# Substitutions in a minibinder against a Tll0287-like domain

A cysteine lies among the nonpolar helical residues of the binding site on this target, a Tll0287-like domain-containing protein from Piscirickettsiaceae. Strands, loops and several lysines complete the site.

Target sequence: MKKVIIIAALSSLAFNAQATEISADQQEARNIVKEFGGQLVPALKGAMQAGGPVAAIDVCNTKAPAIAKGLSDKHAPWQVNRVSLKPRGATATPDAWESSTLKWFEQQIAEGADPKTLEKFEIVKIDGKETTRYMKPVMTAGLCLTCHGTANQIPAGVKTKLAELYPNDRAINYSEGQVRGAFSFQK

Starting binder, 69 residues: MSFFELYAKNPNEKERESIRVFGEIEEQMKQNPEPDTELIDEFFRLYDELSEDERIFYALLLLEYFGAQ

A model of the two together, with the target as the first chain:
Amino acid sequence: MKKVIIIAALSSLAFNAQATEISADQQEARNIVKEFGGQLVPALKGAMQAGGPVAAIDVCNTKAPAIAKGLSDKHAPWQVNRVSLKPRGATATPDAWESSTLKWFEQQIAEGADPKTLEKFEIVKIDGKETTRYMKPVMTAGLCLTCHGTANQIPAGVKTKLAELYPNDRAINYSEGQVRGAFSFQK
Amino acid sequence: MSFFELYAKNPNEKERESIRVFGEIEEQMKQNPEPDTELIDEFFRLYDELSEDERIFYALLLLEYFGAQ
């Protein structure tokens, strides 16, 4: 009788500890996104002031991947990645769970969810191992360079730089506000 | 229409001000690659006044603007 009561009390404490750990992991994932922006934005500001859009493109091509790697190292065992349905630069092809989550983001936004606060945090079991996963959608404008080149003329230096960096890019023909990419973290 | 207007749903007044200034930067970049440091400073000052969720959203849009093409 007294042992059964103690066991029930321990179960309640274990449940509370698990809930706290999940919340802490989600908060850490949110902090990683904030830290990424906090490193990216000052670099973009400086580049735009010194060398305009060409320099800003260089920041996104070189420093953004380095920031992600640094955050992976700082927040180990979190792995900080970006995925896209049309990968380019430092983005990767999404796996099945990530693809399903990207579609879920699109559905939520279509139903009125605010993309600024939308995220997914989930513990997924893969091969008997629990993996903590976090995704933050990125509104991907596959900017239509043809439309931008026609309606909003892009400077020649920018067009040349983009062609050098992304010679086989298929993202050019996106023109609507869709979720085609995300930050995807796991531990 | 600025790049940000395509993606910001129901922007508040501070967001609209940031979006407007970035639109001016976009127009100047189309006409001449010389940076307008006063407009750039103004945009990032307005950006710093946004909420945390807003700052993250627009930071990721800037990443897509310059990195996704």

Structures and binding effects were predicted by a model, and experiments might show otherwise. Below, a letter with a number, such as the cysteine C60, always denotes a target residue, while binder residues are given by position. Each design was made from, and compared with, the best so far, called the incumbent.

## Design 1: K to Y at position 30, D to E at 53, E to V at 54, L to R at 60

Together these substitutions were predicted to destabilize the complex severely, and no reliable binding arrangement emerged. The helix 4 leucine at position 60 had rested on V138 and F183, where a charged arginine would probably fit poorly, although any of the four could have contributed.

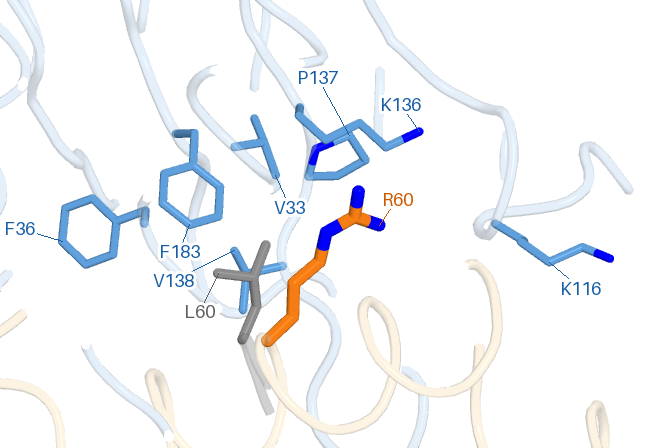
L to R at position 60, near V138 and F183, with the old side chain gray, the new one orange and target residues blue. The close-ups each come from a single predicted structure, whose polar contacts are dashed; the text goes by what most predictions agree on, which may be fewer bonds.

## Design 2: F to Y at positions 44 and 66

The modelled interaction became much weaker, and the binder could not be placed with confidence. Position 44, in helix 3, had lain against V41, K45 and M48, and position 66, in helix 4, against M48, P53, A56, I57 and C60. Burying hydroxyls on these mostly nonpolar surfaces may have been costly.

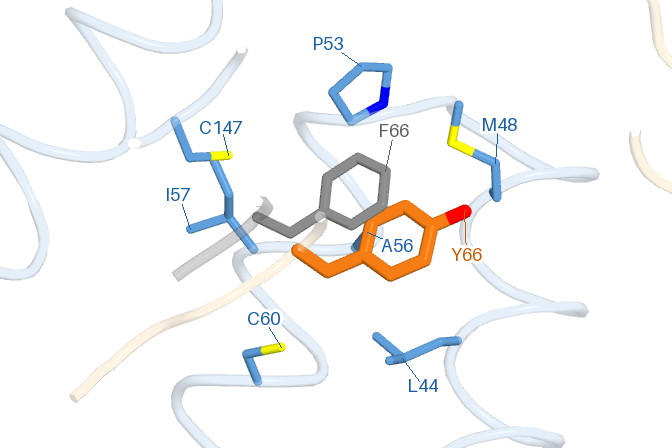
F to Y at position 66, with M48, P53, A56, I57 and C60.

## Design 3: Y to N at position 7, F to L at 66

This pair weakened the modelled interaction. Asparagine in helix 1 hydrogen-bonded to the A141 backbone but lost the tyrosine's contacts with T140 and G177. Leucine kept most of the phenylalanine's partners, though not M48. The binder shifted, and both smaller side chains plausibly covered the target less well.

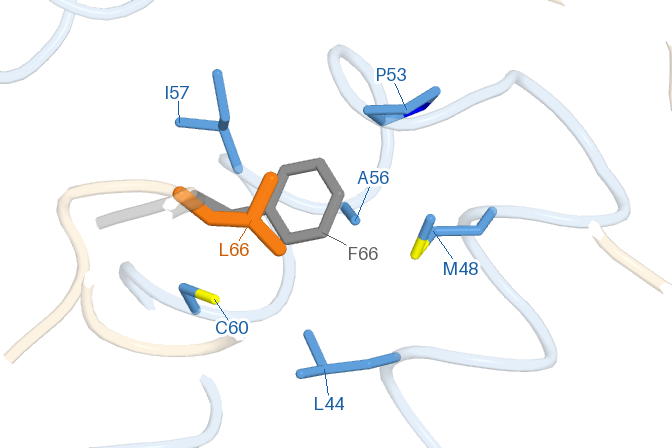
F to L at position 66, with M48, P53, I57 and C60.

## Design 4: E to W at position 15, P to L at 35

A large destabilization was predicted. Tryptophan in helix 2 still touched K116 but could not replace the glutamate's salt bridge. In the loop, position 35 moved from Q49 to P53 as the binder repositioned. Lost charge pairing and a looser loop were both possible causes.

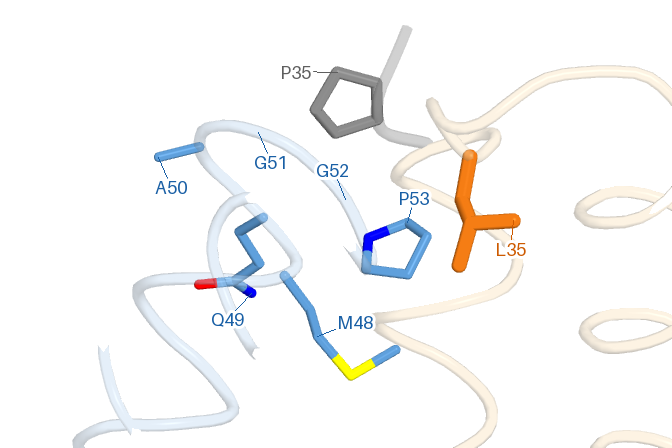
P to L at position 35, with Q49 and P53.

## Design 5: I to M at position 56, Y to R at 65

The modelled interaction grew far weaker. Methionine in helix 4 retained K34 and added V33, while arginine only grazed C144, at a position previously without a steady partner. These local changes explained little, but the binder shifted and position 9 lost its hydrogen bonds to I109 and K116.

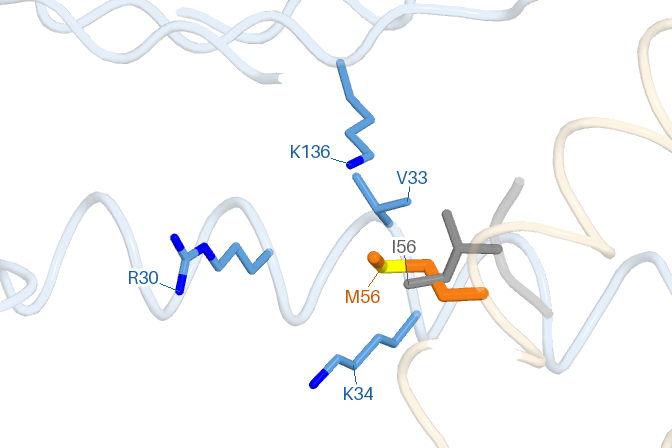
I to M at position 56, with V33 and K34.

## Design 6: E to Q at position 64, A to V at 68

Predicted stability was essentially unchanged, so the incumbent stayed. Glutamine in helix 4 kept T140 but lost V138, and valine in the terminal loop reached C60. The charge at position 64 appeared dispensable, unless the valine compensated for its loss.

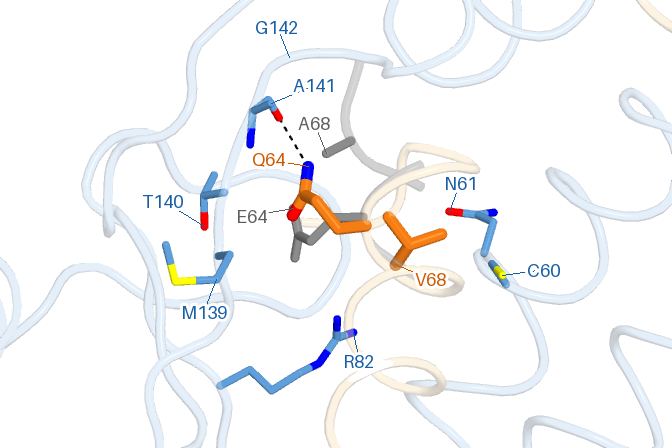
E to Q at position 64 and A to V at 68, with T140 and C60.

## Design 7: K to Y at position 9, E to R at 52, I to V at 56, E to D at 64

This set was predicted to destabilize the complex greatly. Arginine at position 52 gave up the salt bridge to K34, placing like charges together. Tyrosine kept P115 but lost the lysine's hydrogen bonds, and valine still met K34. Aspartate gained a salt bridge to R180 and hydrogen bonds to A141 and H148, which did not rescue the design.

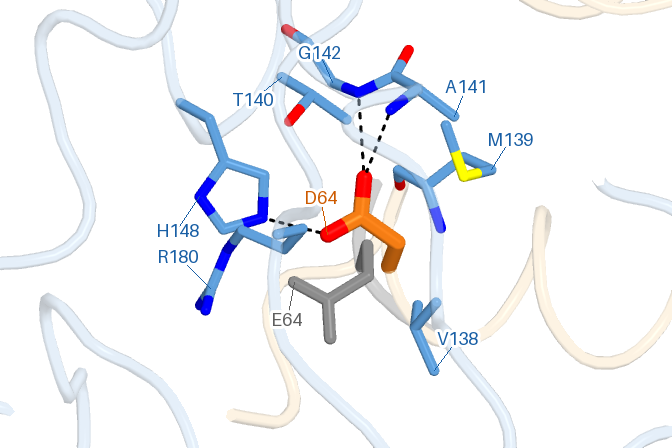
E to D at position 64, with A141, H148 and R180.

## Design 8: I to P at position 25, L to E at 63

The modelled interaction weakened drastically, leaving no dependable placement. Leucine at position 63 had fitted against F36, L40, C60 and R82, a largely nonpolar pocket likely to disfavor a carboxylate. Position 25 had only brushed M48, but proline could have disrupted helix 2.

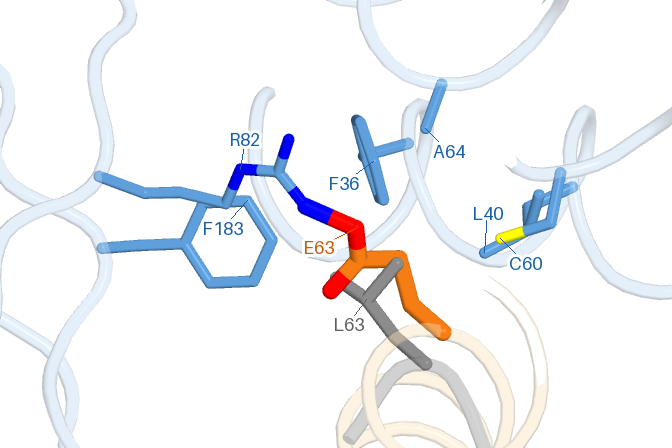
L to E at position 63, with F36, L40, C60 and R82.

## Design 9: E to S at position 27, F to Y at 57

Here the prediction was a much less stable complex. Position 27 had no steady partner before or after. In helix 4, tyrosine at 57 kept K116 but lost P115 and M139 as the binder moved. The hydroxyl was a plausible cause, though serine might also have destabilized helix 2.

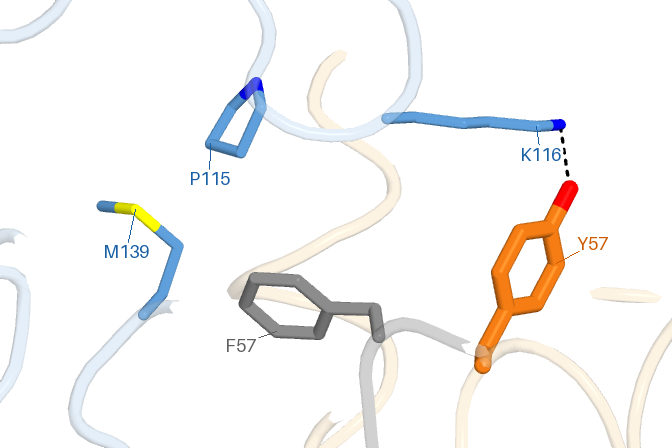
F to Y at position 57, with P115, K116 and M139.

## Design 10: F to Y at positions 3 and 66

These substitutions made the modelled interaction far weaker. Position 3, in helix 1, exchanged L143 for M139 and formed a backbone hydrogen bond to E176. Position 66 exchanged I57 for L44, and position 7 lost M139 and A141. Tyrosine at 66 thus fared badly again, though it was never tested alone.

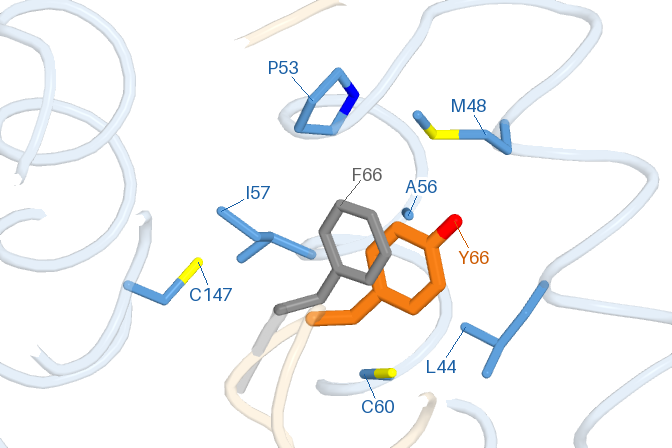
F to Y at position 66, with L44, M48, I57 and C60.

## Design 11: I to A at position 40, L to N at 62

The pair was predicted to be strongly destabilizing, and the binder's location became uncertain. Isoleucine in helix 3 had covered M48 and Q49, and leucine in helix 4 had covered L44. Shrinking one and making the other polar probably removed useful hydrophobic packing.

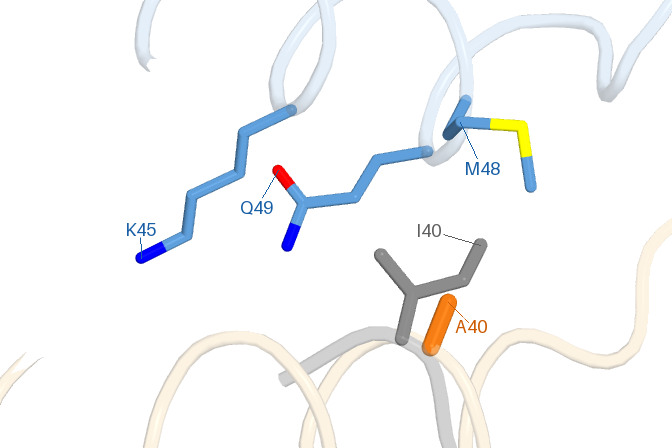
I to A at position 40, with M48 and Q49.

## Design 12: K to H at position 30, F to Y at 44, E to D at 52, A to L at 59

The modelled interaction again became much weaker. Histidine found no steady partner, tyrosine lost M48 while hydrogen-bonding to the K45 backbone, and the shorter aspartate lost the K34 salt bridge. Leucine reached V33, G37 and F183, but its bulk may have displaced helix 4, where alanine had only skimmed the target.

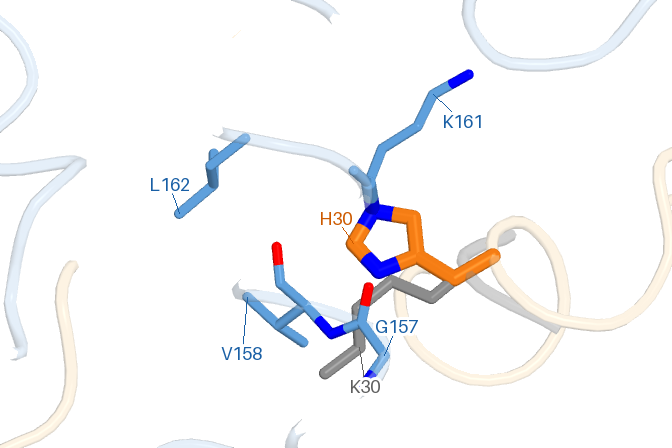
K to H at position 30, with G157, V158, K161 and L162, and the old binder overlaid on the new pose.

## Design 13: L to Q at position 6, Y to F at 7

These helix 1 substitutions were predicted to stabilize the complex, and the design became the incumbent. Phenylalanine retained the tyrosine's partners M139, T140, A141 and G177, while glutamine lightly touched A141 and G177. The ring apparently sufficed without a hydroxyl, and a polar residue may have suited the peripheral position 6. The contacts did not reveal which mattered.

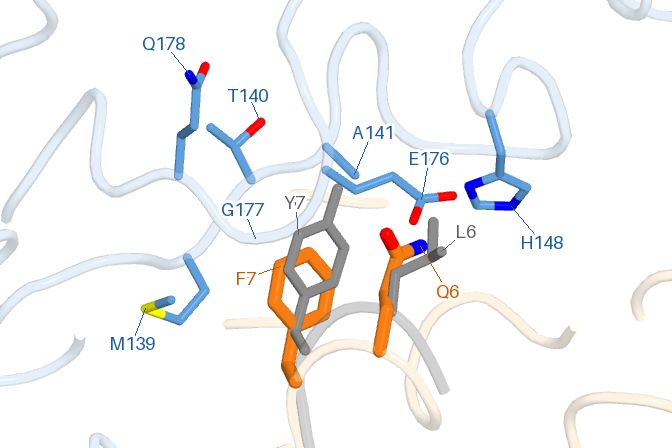
Y to F at position 7 and L to Q at 6, with M139, T140, A141 and G177.

## Design 14: K to V at position 9, E to M at 34, D to E at 53, I to V at 56

The modelled interaction grew stronger, and all four substitutions were carried forward. Valine at loop position 9 rested on P115, replacing the incumbent's hydrogen bonds to G112 and K116. Methionine at loop position 34 met G51 and G52, where glutamate had lacked a steady partner. Positions 53 and 56 kept their contacts. The new nonpolar packing may have outweighed the loss of several contacts with Q49.

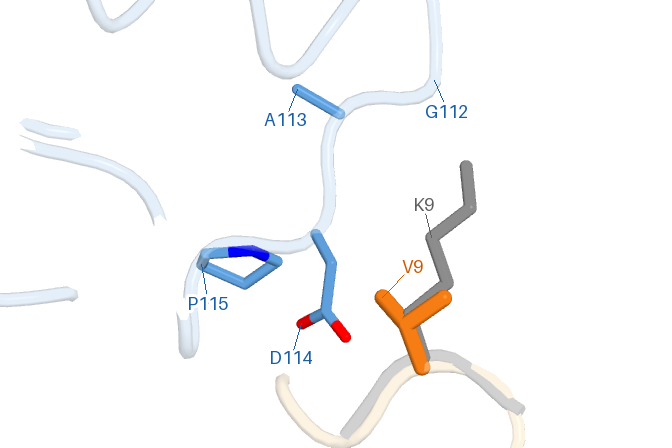
K to V at position 9, with G112 and P115.

## Design 15: F to Y at position 57, L to F at 62, Y to R at 65, G to L at 67

Relative to the new incumbent, a large destabilization was predicted. Tyrosine kept P115 and K116 and added M139, phenylalanine stayed on L44, arginine had no steady partner, and leucine made only glancing contacts. Position 66 lost M48, perhaps through crowding, but the contacts scarcely explained so large an effect.

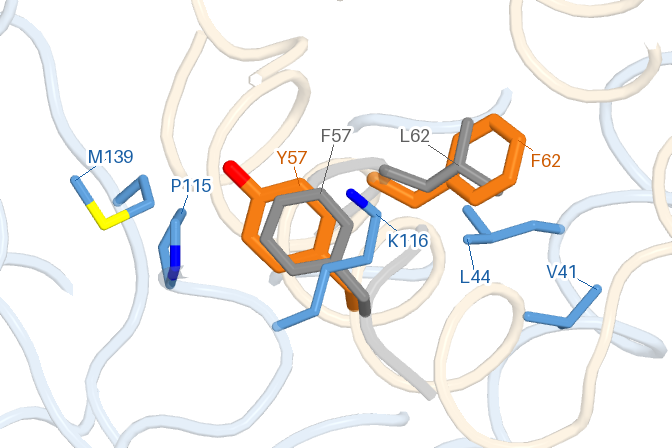
F to Y at position 57 and L to F at 62, with L44, P115, K116 and M139.

## What the predictions favor at this site

Design 14 was the best overall, with a confidently modelled interface and stronger predicted binding than the start. It carried Q at position 6, F at 7, V at 9, M at 34, E at 53 and V at 56.

Final sequence: MSFFEQFAVNPNEKERESIRVFGEIEEQMKQNPMPDTELIDEFFRLYDELSEEERVFYALLLLEYFGAQ

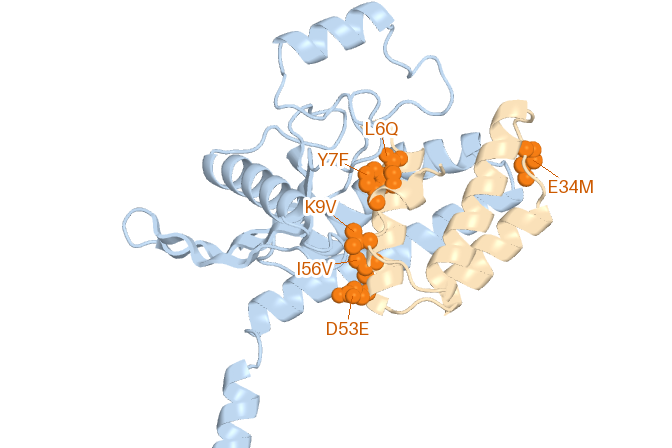
The final complex, with the target pale blue, the binder pale orange and side chains that differ from the start as orange spheres.

The predictions favored a hydrophobic helix 4, with leucines at positions 60, 62 and 63 covering F183, L44 and the F36 pocket, and phenylalanines at 57 against P115 and 66 beside C60. They also favored phenylalanine at 7 on M139 to A141, nonpolar residues at 40 and 44 over M48, and glutamates at 15 and 52 paired with K116 and K34. Nonpolar loop residues at 9 and 34 accompanied a predicted gain.

Because substitutions always came in groups, individual preferences remained inferences. On that basis, the predictions argued against charged or polar residues at positions 60, 62 and 63, tyrosine at 44, 57 or 66, proline within helix 2, and the loss of either lysine salt bridge.